The target is a GIY-YIG nuclease family protein from Cyanophyceae, or possibly one domain of it. The site spans several strands, nearby loops and one face of a helix, and the binder is a nanobody (VHH).

Target sequence: MGSPHLEAERARLLQLIHGIRRSGSIAPINVWISPVPKGKYLYYKLSSKNPEYKNQHLGKAGSEKYRDWRSRIQRREVLTELEQQLSMLQALIDRQAVADIEIPEE

Starting nanobody: QLQLVESGGGLVQAGGSLRLSCTASGSVYQMGWFRQGPGKEREFVAVIQVPGGRPYYVDSVKGRFTISRDNAKNTLYLQMNSLKSEDTAVYYCAAEDPTSPRGLDYWGKGTRVTVSS

The two are predicted to dock like this:
Amino acid sequence: MGSPHLEAERARLLQLIHGIRRSGSIAPINVWISPVPKGKYLYYKLSSKNPEYKNQHLGKAGSEKYRDWRSRIQRREVLTELEQQLSMLQALIDRQAVADIEIPEE
Amino acid sequence: QLQLVESGGGLVQAGGSLRLSCTASGSVYQMGWFRQGPGKEREFVAVIQVPGGRPYYVDSVKGRFTISRDNAKNTLYLQMNSLKSEDTAVYYCAAEDPTSPRGLDYWGKGTRVTVSS
């Protein structure tokens, strides 16, 4: 068992991750939104190396498809950051457990 | 609410350069530039795509304009080189609110660029 402070922070990160996963679909890592300018109007499409997603039209700004994919991408980006933080924190917990080193509370 | 303030406009000779700046008063997701020339409708110029930061330009400015963003300063830039008279316009900064995914729907008041021959 590691420091109670590190375990509490791990639990907090896990709750955030689980909450985001329940909130909606997660975009694949190789998908992003690209603009398609047409005169004074700005339309959007999906871009990807994966043909399944490539060039799907999302419509104008504020469209349901645009909002949906923008949300999926945002959830992916936040999850990626949180999972990196969790990985770092888990490594600290593991090192502390082996070395019996207590990490001070911030 | 979210405010966008452009600066850096002015009078410049053809072939010259200008750098525009746009500072946002709060968090923004996507940012880009539009322009409106005399007697013309507003048109898209450039955007920095999110995520990844890949720039995207209208064909008429590719190779001459460079868009960049400093997230720490909440500031968008447009480096304009090899300026032409047809680049004369009011340049508008546009941004997307991170909590309302409606595309680039917030606008600054603009900064005027005049390219003289």

Residues are numbered sequentially along each chain, not by an antibody scheme. All structures and outcomes here are computed rather than measured, so real binding may differ. Each variant mutates the nanobody and is compared with the parent sequence, the best design so far, which is replaced only when a variant improves on it.

## Variant 1

What does E96->V + R102->T do to the starting nanobody?

The pair is predicted to impair binding. In the parent sequence, E96 hydrogen-bonds to target Y66 and forms a salt bridge with target R70, while binder R102 lies against target G62, near the like-charged target R67. The variant cannot be placed reliably, but valine could make neither of glutamate's polar bonds, a plausible cost.

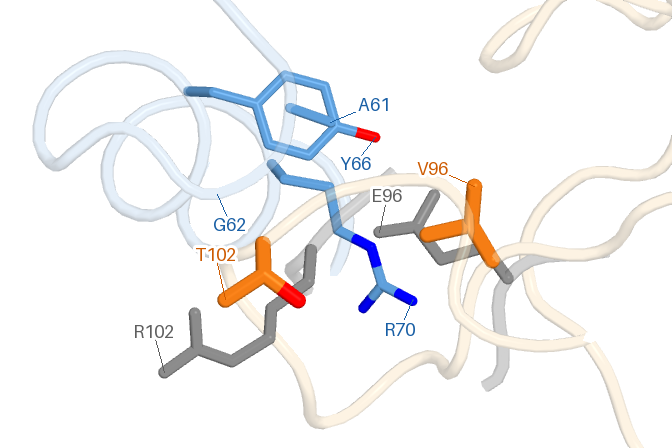
E96->V + R102->T overlaid on the parent pose near target G62, Y66 and R70, with old side chains gray, new ones orange and target residues blue. Here and below, any dashes link polar atoms that lie close in one sampled model; only those that persist from model to model count as bonds in the text.

## Variant 2

How do two phenylalanines, T99->F + L104->F, fare?

This variant is predicted to bind better and becomes the parent sequence. Binder F104 packs against target L42, which leucine only grazed, and binder F99 brushes target Q74. Elsewhere, binder Q30 gains hydrogen bonds to target Y44 and Y66, while binder P51 and R102 lose packing. Fuller hydrophobic contact may help, though neither mutation can be credited alone.

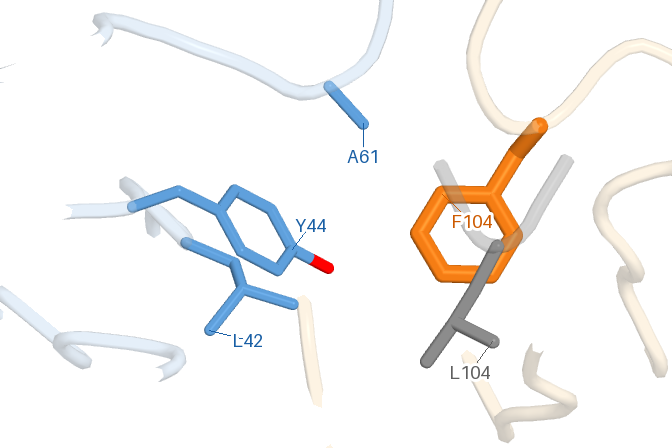
L104->F beside target L42, Y44 and A61.

## Variant 3

What follows from Y56->V?

The mutation is computed to be favorable and is carried forward. Valine rests on target P35 and P37, as tyrosine did, although binder V47 and Q49 lose their packing against target P35. With no contact gained, the reason is uncertain; a compact side chain may sit more easily against these rigid prolines.

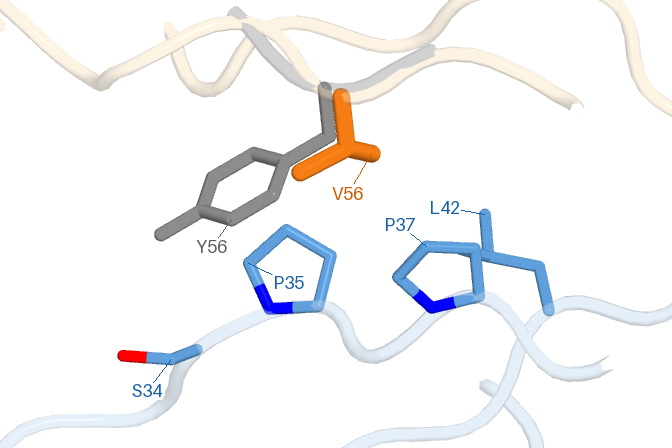
Y56->V beside target P35 and P37.

## Variant 4

What is the effect of R102->T + G103->T?

The result is expected to be a much weaker binder. Position 102 stays marginal, but binder T103 presses on target Y44, A61 and Y66, where glycine made little contact. Binder Q30 loses its hydrogen bond to target Y66, and binder Q49 its bond to the target I33 backbone. The added side chain may crowd this patch.

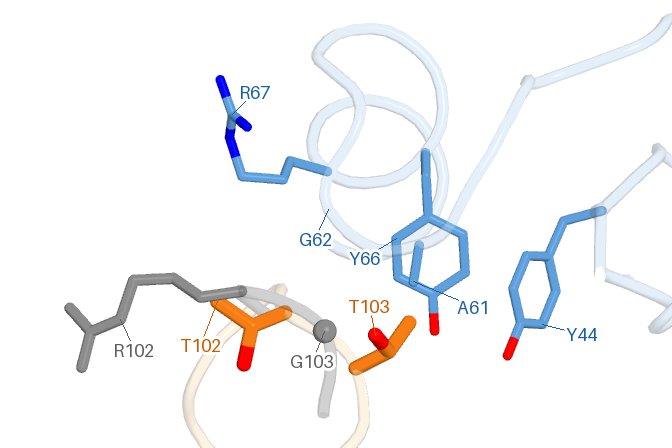
R102->T + G103->T near target Y44, A61, G62 and Y66.

## Variant 5

Does P98->L change anything?

It is predicted to leave binding about the same. The backbone hydrogen bond at this position switches from target Q74 to target R70. Because the contact runs through the main chain, the side chain may matter little.

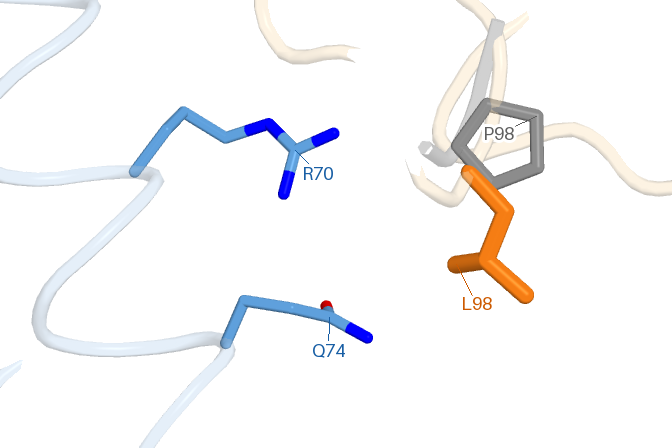
P98->L near target R70 and Q74.

## Variant 6

How does the interface respond to Y29->R + V47->K?

The variant is predicted to bind far worse and has no dependable pose. In the parent sequence, Y29 lies against target R70 and V47 against target L42. The mutations would put one positive charge beside another and a second against a hydrophobic side chain, and either could be costly.

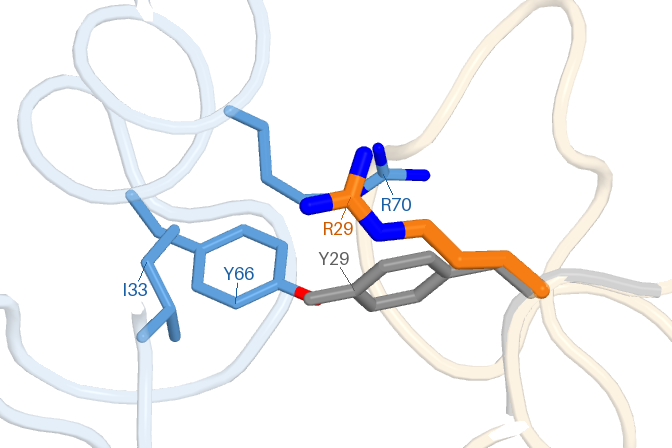
Y29->R overlaid on the parent pose near target I33, Y66 and R70.

## Variant 7

What comes of P101->Y + R102->Q?

The pair is computed to be roughly neutral. Binder Y101 extends proline's contact with target R70 to target R67, S71 and Q74, while position 102 remains peripheral. Losses elsewhere, including binder F44's packing against target P37, may offset the wider footprint.

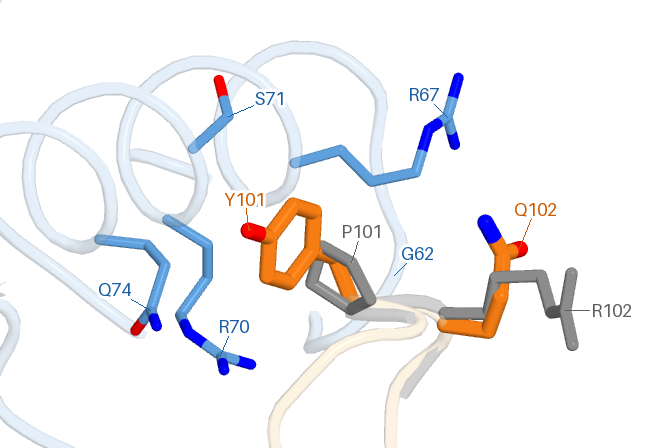
P101->Y + R102->Q near target R67, R70, S71 and Q74.

## Variant 8

How does Y29->D + P101->T compare with the parent sequence?

It is expected to be a weaker binder. Binder D29 trades aromatic packing for a salt bridge with target R70, and binder T101 touches target R67 as well as R70. Meanwhile, target Y66 loses its hydrogen bond from binder Q30 and its packing with binder E96. The new charge pair apparently does not repay these losses.

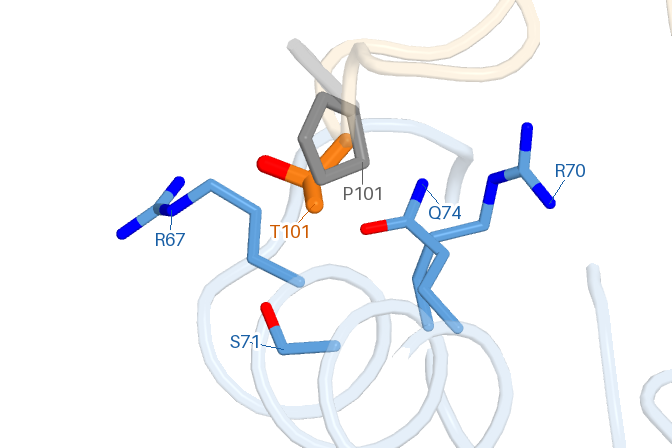
P101->T near target R67 and R70.

## Variant 9

What happens with V56->W?

This mutation is predicted to impair binding severely. Tryptophan still meets target P35 and P37, but the pose shifts, and binder Q30 loses both its hydrogen bond and its packing with target Y44. The bulky ring probably cannot fit without moving the nanobody, consistent with valine's advantage over tyrosine.

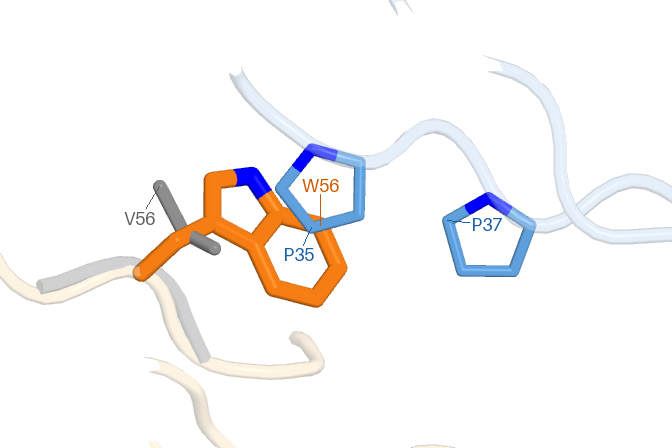
V56->W near target P35 and P37, with the parent overlaid on the new pose.

## Variant 10

Where does P101->S + R102->K lead?

The variant is predicted to bind about as well as the parent sequence. Serine keeps contact with target R70 and adds target R67, while lysine only skims target A61 and G62. Both positions seem tolerant of substitution.

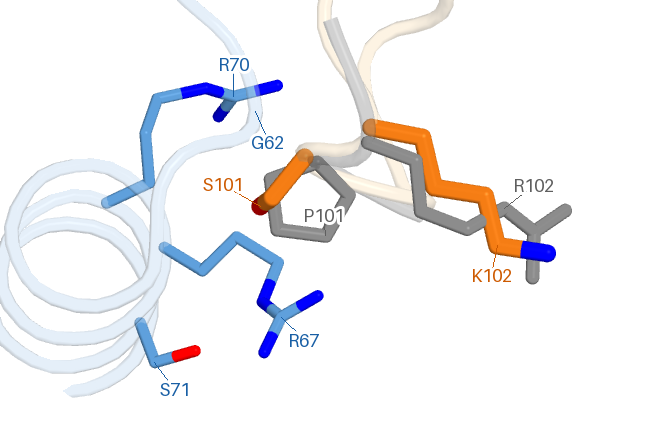
P101->S + R102->K near target G62, R67 and R70.

## Variant 11

What does Q49->V do?

It is computed to be unfavorable. In the current parent sequence, Q49 hydrogen-bonds to the backbone of target I33. Valine packs against target P35 instead, and its side chain has no polar group to offer the strand. That lost bond is a likely cause, though binder P98 and F104 also lose contacts.

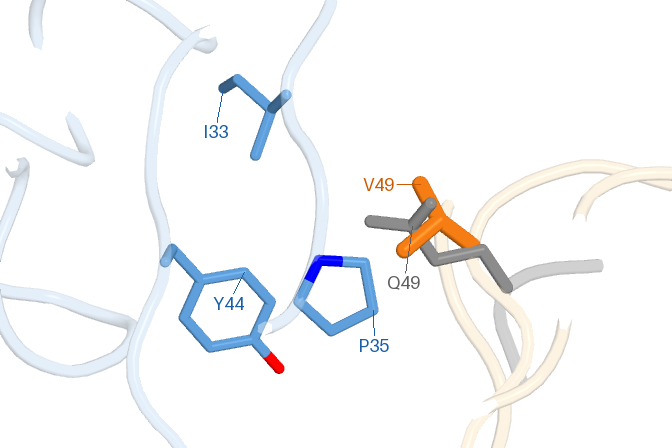
Q49->V near target I33, P35 and Y44.

## Variant 12

How does P51->R + D97->P turn out?

The pair is predicted to improve binding, and both mutations join the parent sequence. Binder R51 lies against target W32, whereas proline had no stable contact; arginine's flat, charged end generally suits aromatic rings. Binder P97 keeps the backbone hydrogen bond to target R70 and may stiffen its loop. Binder P98 now bonds to target R70 instead of Q74, and binder F99 settles against target Q74. The share due to each mutation is unknown.

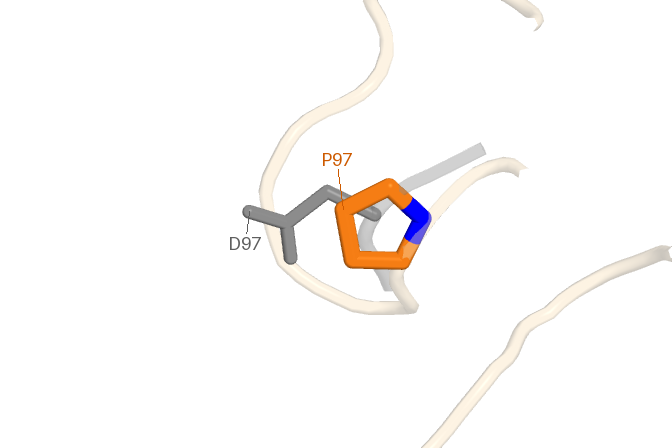
D97->P, with no target residue near enough to be drawn.

## Variant 13

What results from Y29->Q + V56->W?

This variant is expected to be a far weaker binder. Glutamine retains contact with target R70, but tryptophan keeps only target P35 of the two prolines, and binder P97 and P98 lose their backbone bonds to target R70. Given variant 9, tryptophan is the likelier cause.

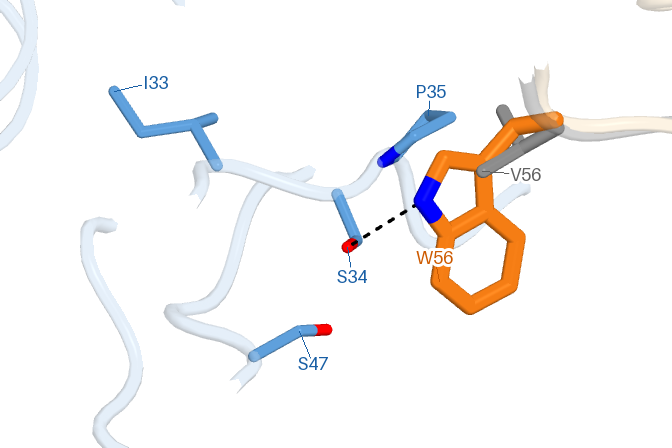
V56->W near target I33, S34 and P35, with the parent overlaid on the new pose.

## Variant 14

What is the consequence of R102->A?

The mutation is computed to make little difference. Arginine and alanine both merely graze target G62, suggesting that neither length nor charge contributes much here.

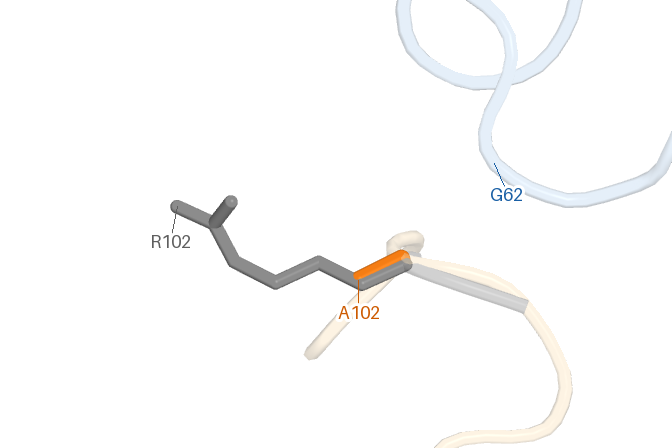
R102->A beside target G62.

## Variant 15

How does E96->W + P98->D fare?

The combination is computed to be strongly unfavorable. Tryptophan packs against target Y44, Y66 and R70 but gives up glutamate's hydrogen bond and salt bridge, and position 98 loses its backbone bond to target R70. Binder Q30 and Q49 also lose hydrogen bonds. Added packing seems a poor substitute for this polar network.

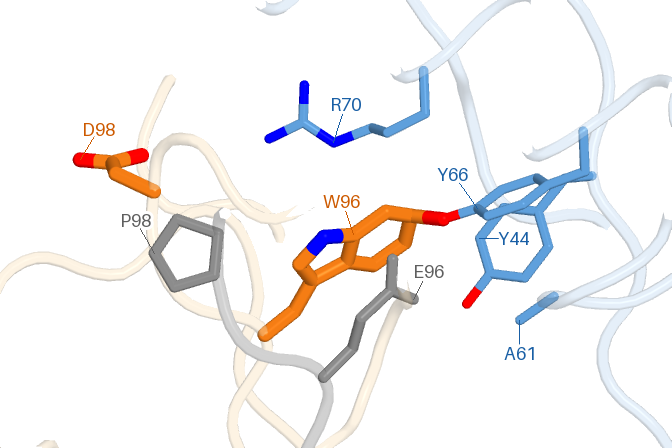
E96->W + P98->D near target Y44, Y66 and R70.

## Variant 16

What does Q30->I + R102->K bring?

The variant is predicted to bind worse. Binder Q30 hydrogen-bonds to target Y44 and Y66, whereas isoleucine makes only faint contact with target P35 and Y44. Lysine, like arginine, hardly reaches target G62 and is tolerated in variant 10, so the lost glutamine is the probable cause.

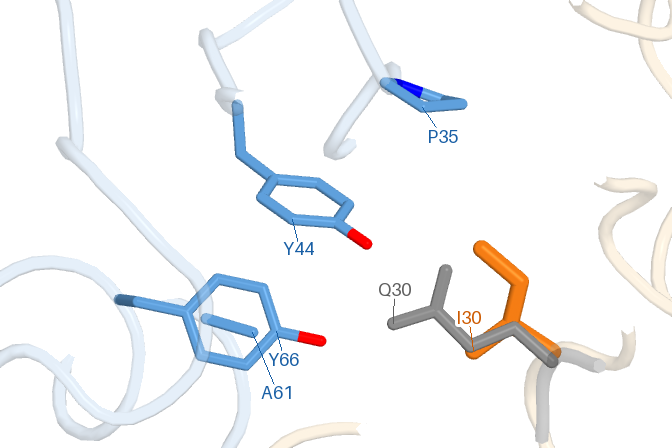
Q30->I near target P35, Y44 and Y66.

## Variant 17

What follows from R51->K + E96->R?

The pair is predicted to impair binding greatly, and no reliable pose emerges. Reversing the charge at binder position 96 would turn the attraction to target R70 into repulsion. Lysine may also be a poorer partner than arginine for target W32, but the two effects cannot be separated.

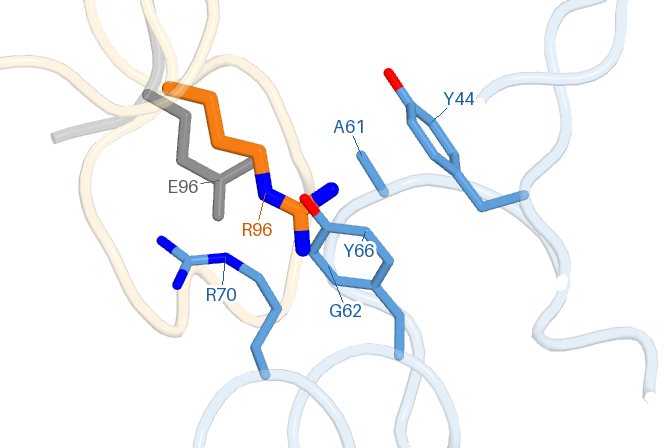
E96->R overlaid on the parent pose near target Y44, Y66 and R70.

## Variant 18

What is the effect of F99->K?

The result is expected to be a comparable binder. Phenylalanine rests against target Q74, while lysine finds no lasting partner, so that contact appears to contribute little.

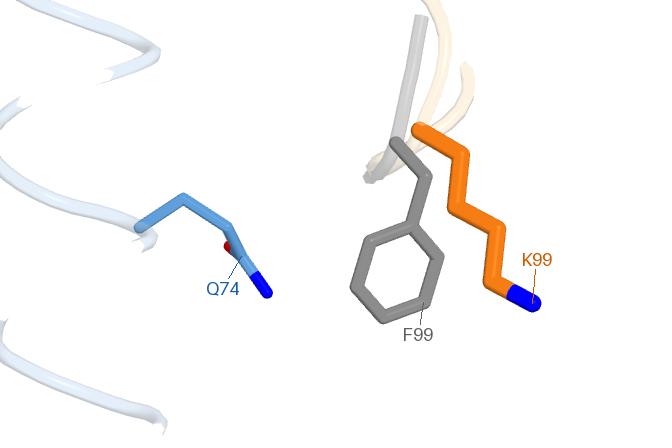
F99->K near target Q74.

## Variant 19

How does P97->R compare with the parent sequence?

It is predicted to bind about equally well. The backbone hydrogen bond to target R70 is present with aspartate, proline or arginine here. Proline's rigidity therefore seems dispensable, which points indirectly to binder R51 in variant 12.

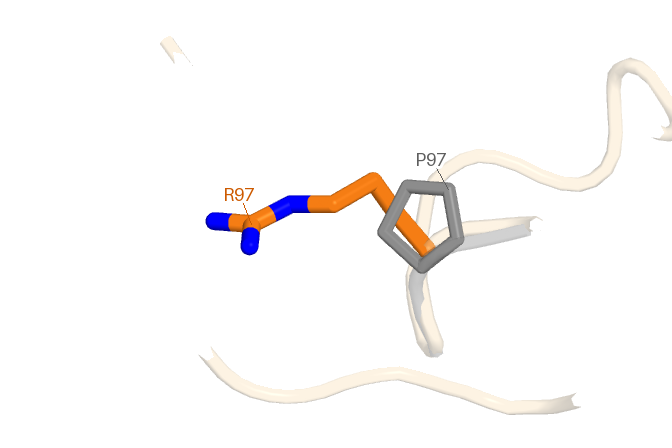
P97->R, with no target residue close enough to show.

## What the predictions favor

The best design is variant 12, which carries P51->R + Y56->V + D97->P + T99->F + L104->F. It is predicted to bind far better than the starting nanobody, with a confidently modelled interface.

Final nanobody: QLQLVESGGGLVQAGGSLRLSCTASGSVYQMGWFRQGPGKEREFVAVIQVRGGRPVYVDSVKGRFTISRDNAKNTLYLQMNSLKSEDTAVYYCAAEPPFSPRGFDYWGKGTRVTVSS

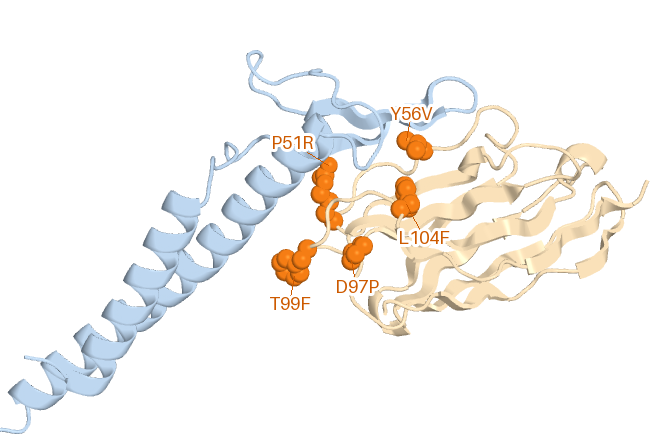
The final complex, with the target pale blue, the binder pale orange and side chains that differ from the start as orange spheres.

The predictions favor a polar center on the binder: E96 paired with target R70 and Y66, Q30 bridging target Y44 and Y66, and Q49 reaching the target I33 backbone. Around it, the target's strands suit hydrophobic partners, with a compact binder V56 against target P35 and P37, and binder F44 and V47 against target L42. The best design also pairs arginines with aromatic rings, binder Y29 with target R70 and binder R51 with target W32. Binder positions 97 and 98 contribute through their backbones, while 99, 101 and 102 accept varied side chains.

On the binder, the predictions argue against large aromatics at 56 and against trading the polar side chains at 30, 49 or 96 for hydrophobic ones. Paired mutations also caution against charge at 29, positive charge at 47 or 96, and added bulk at 103.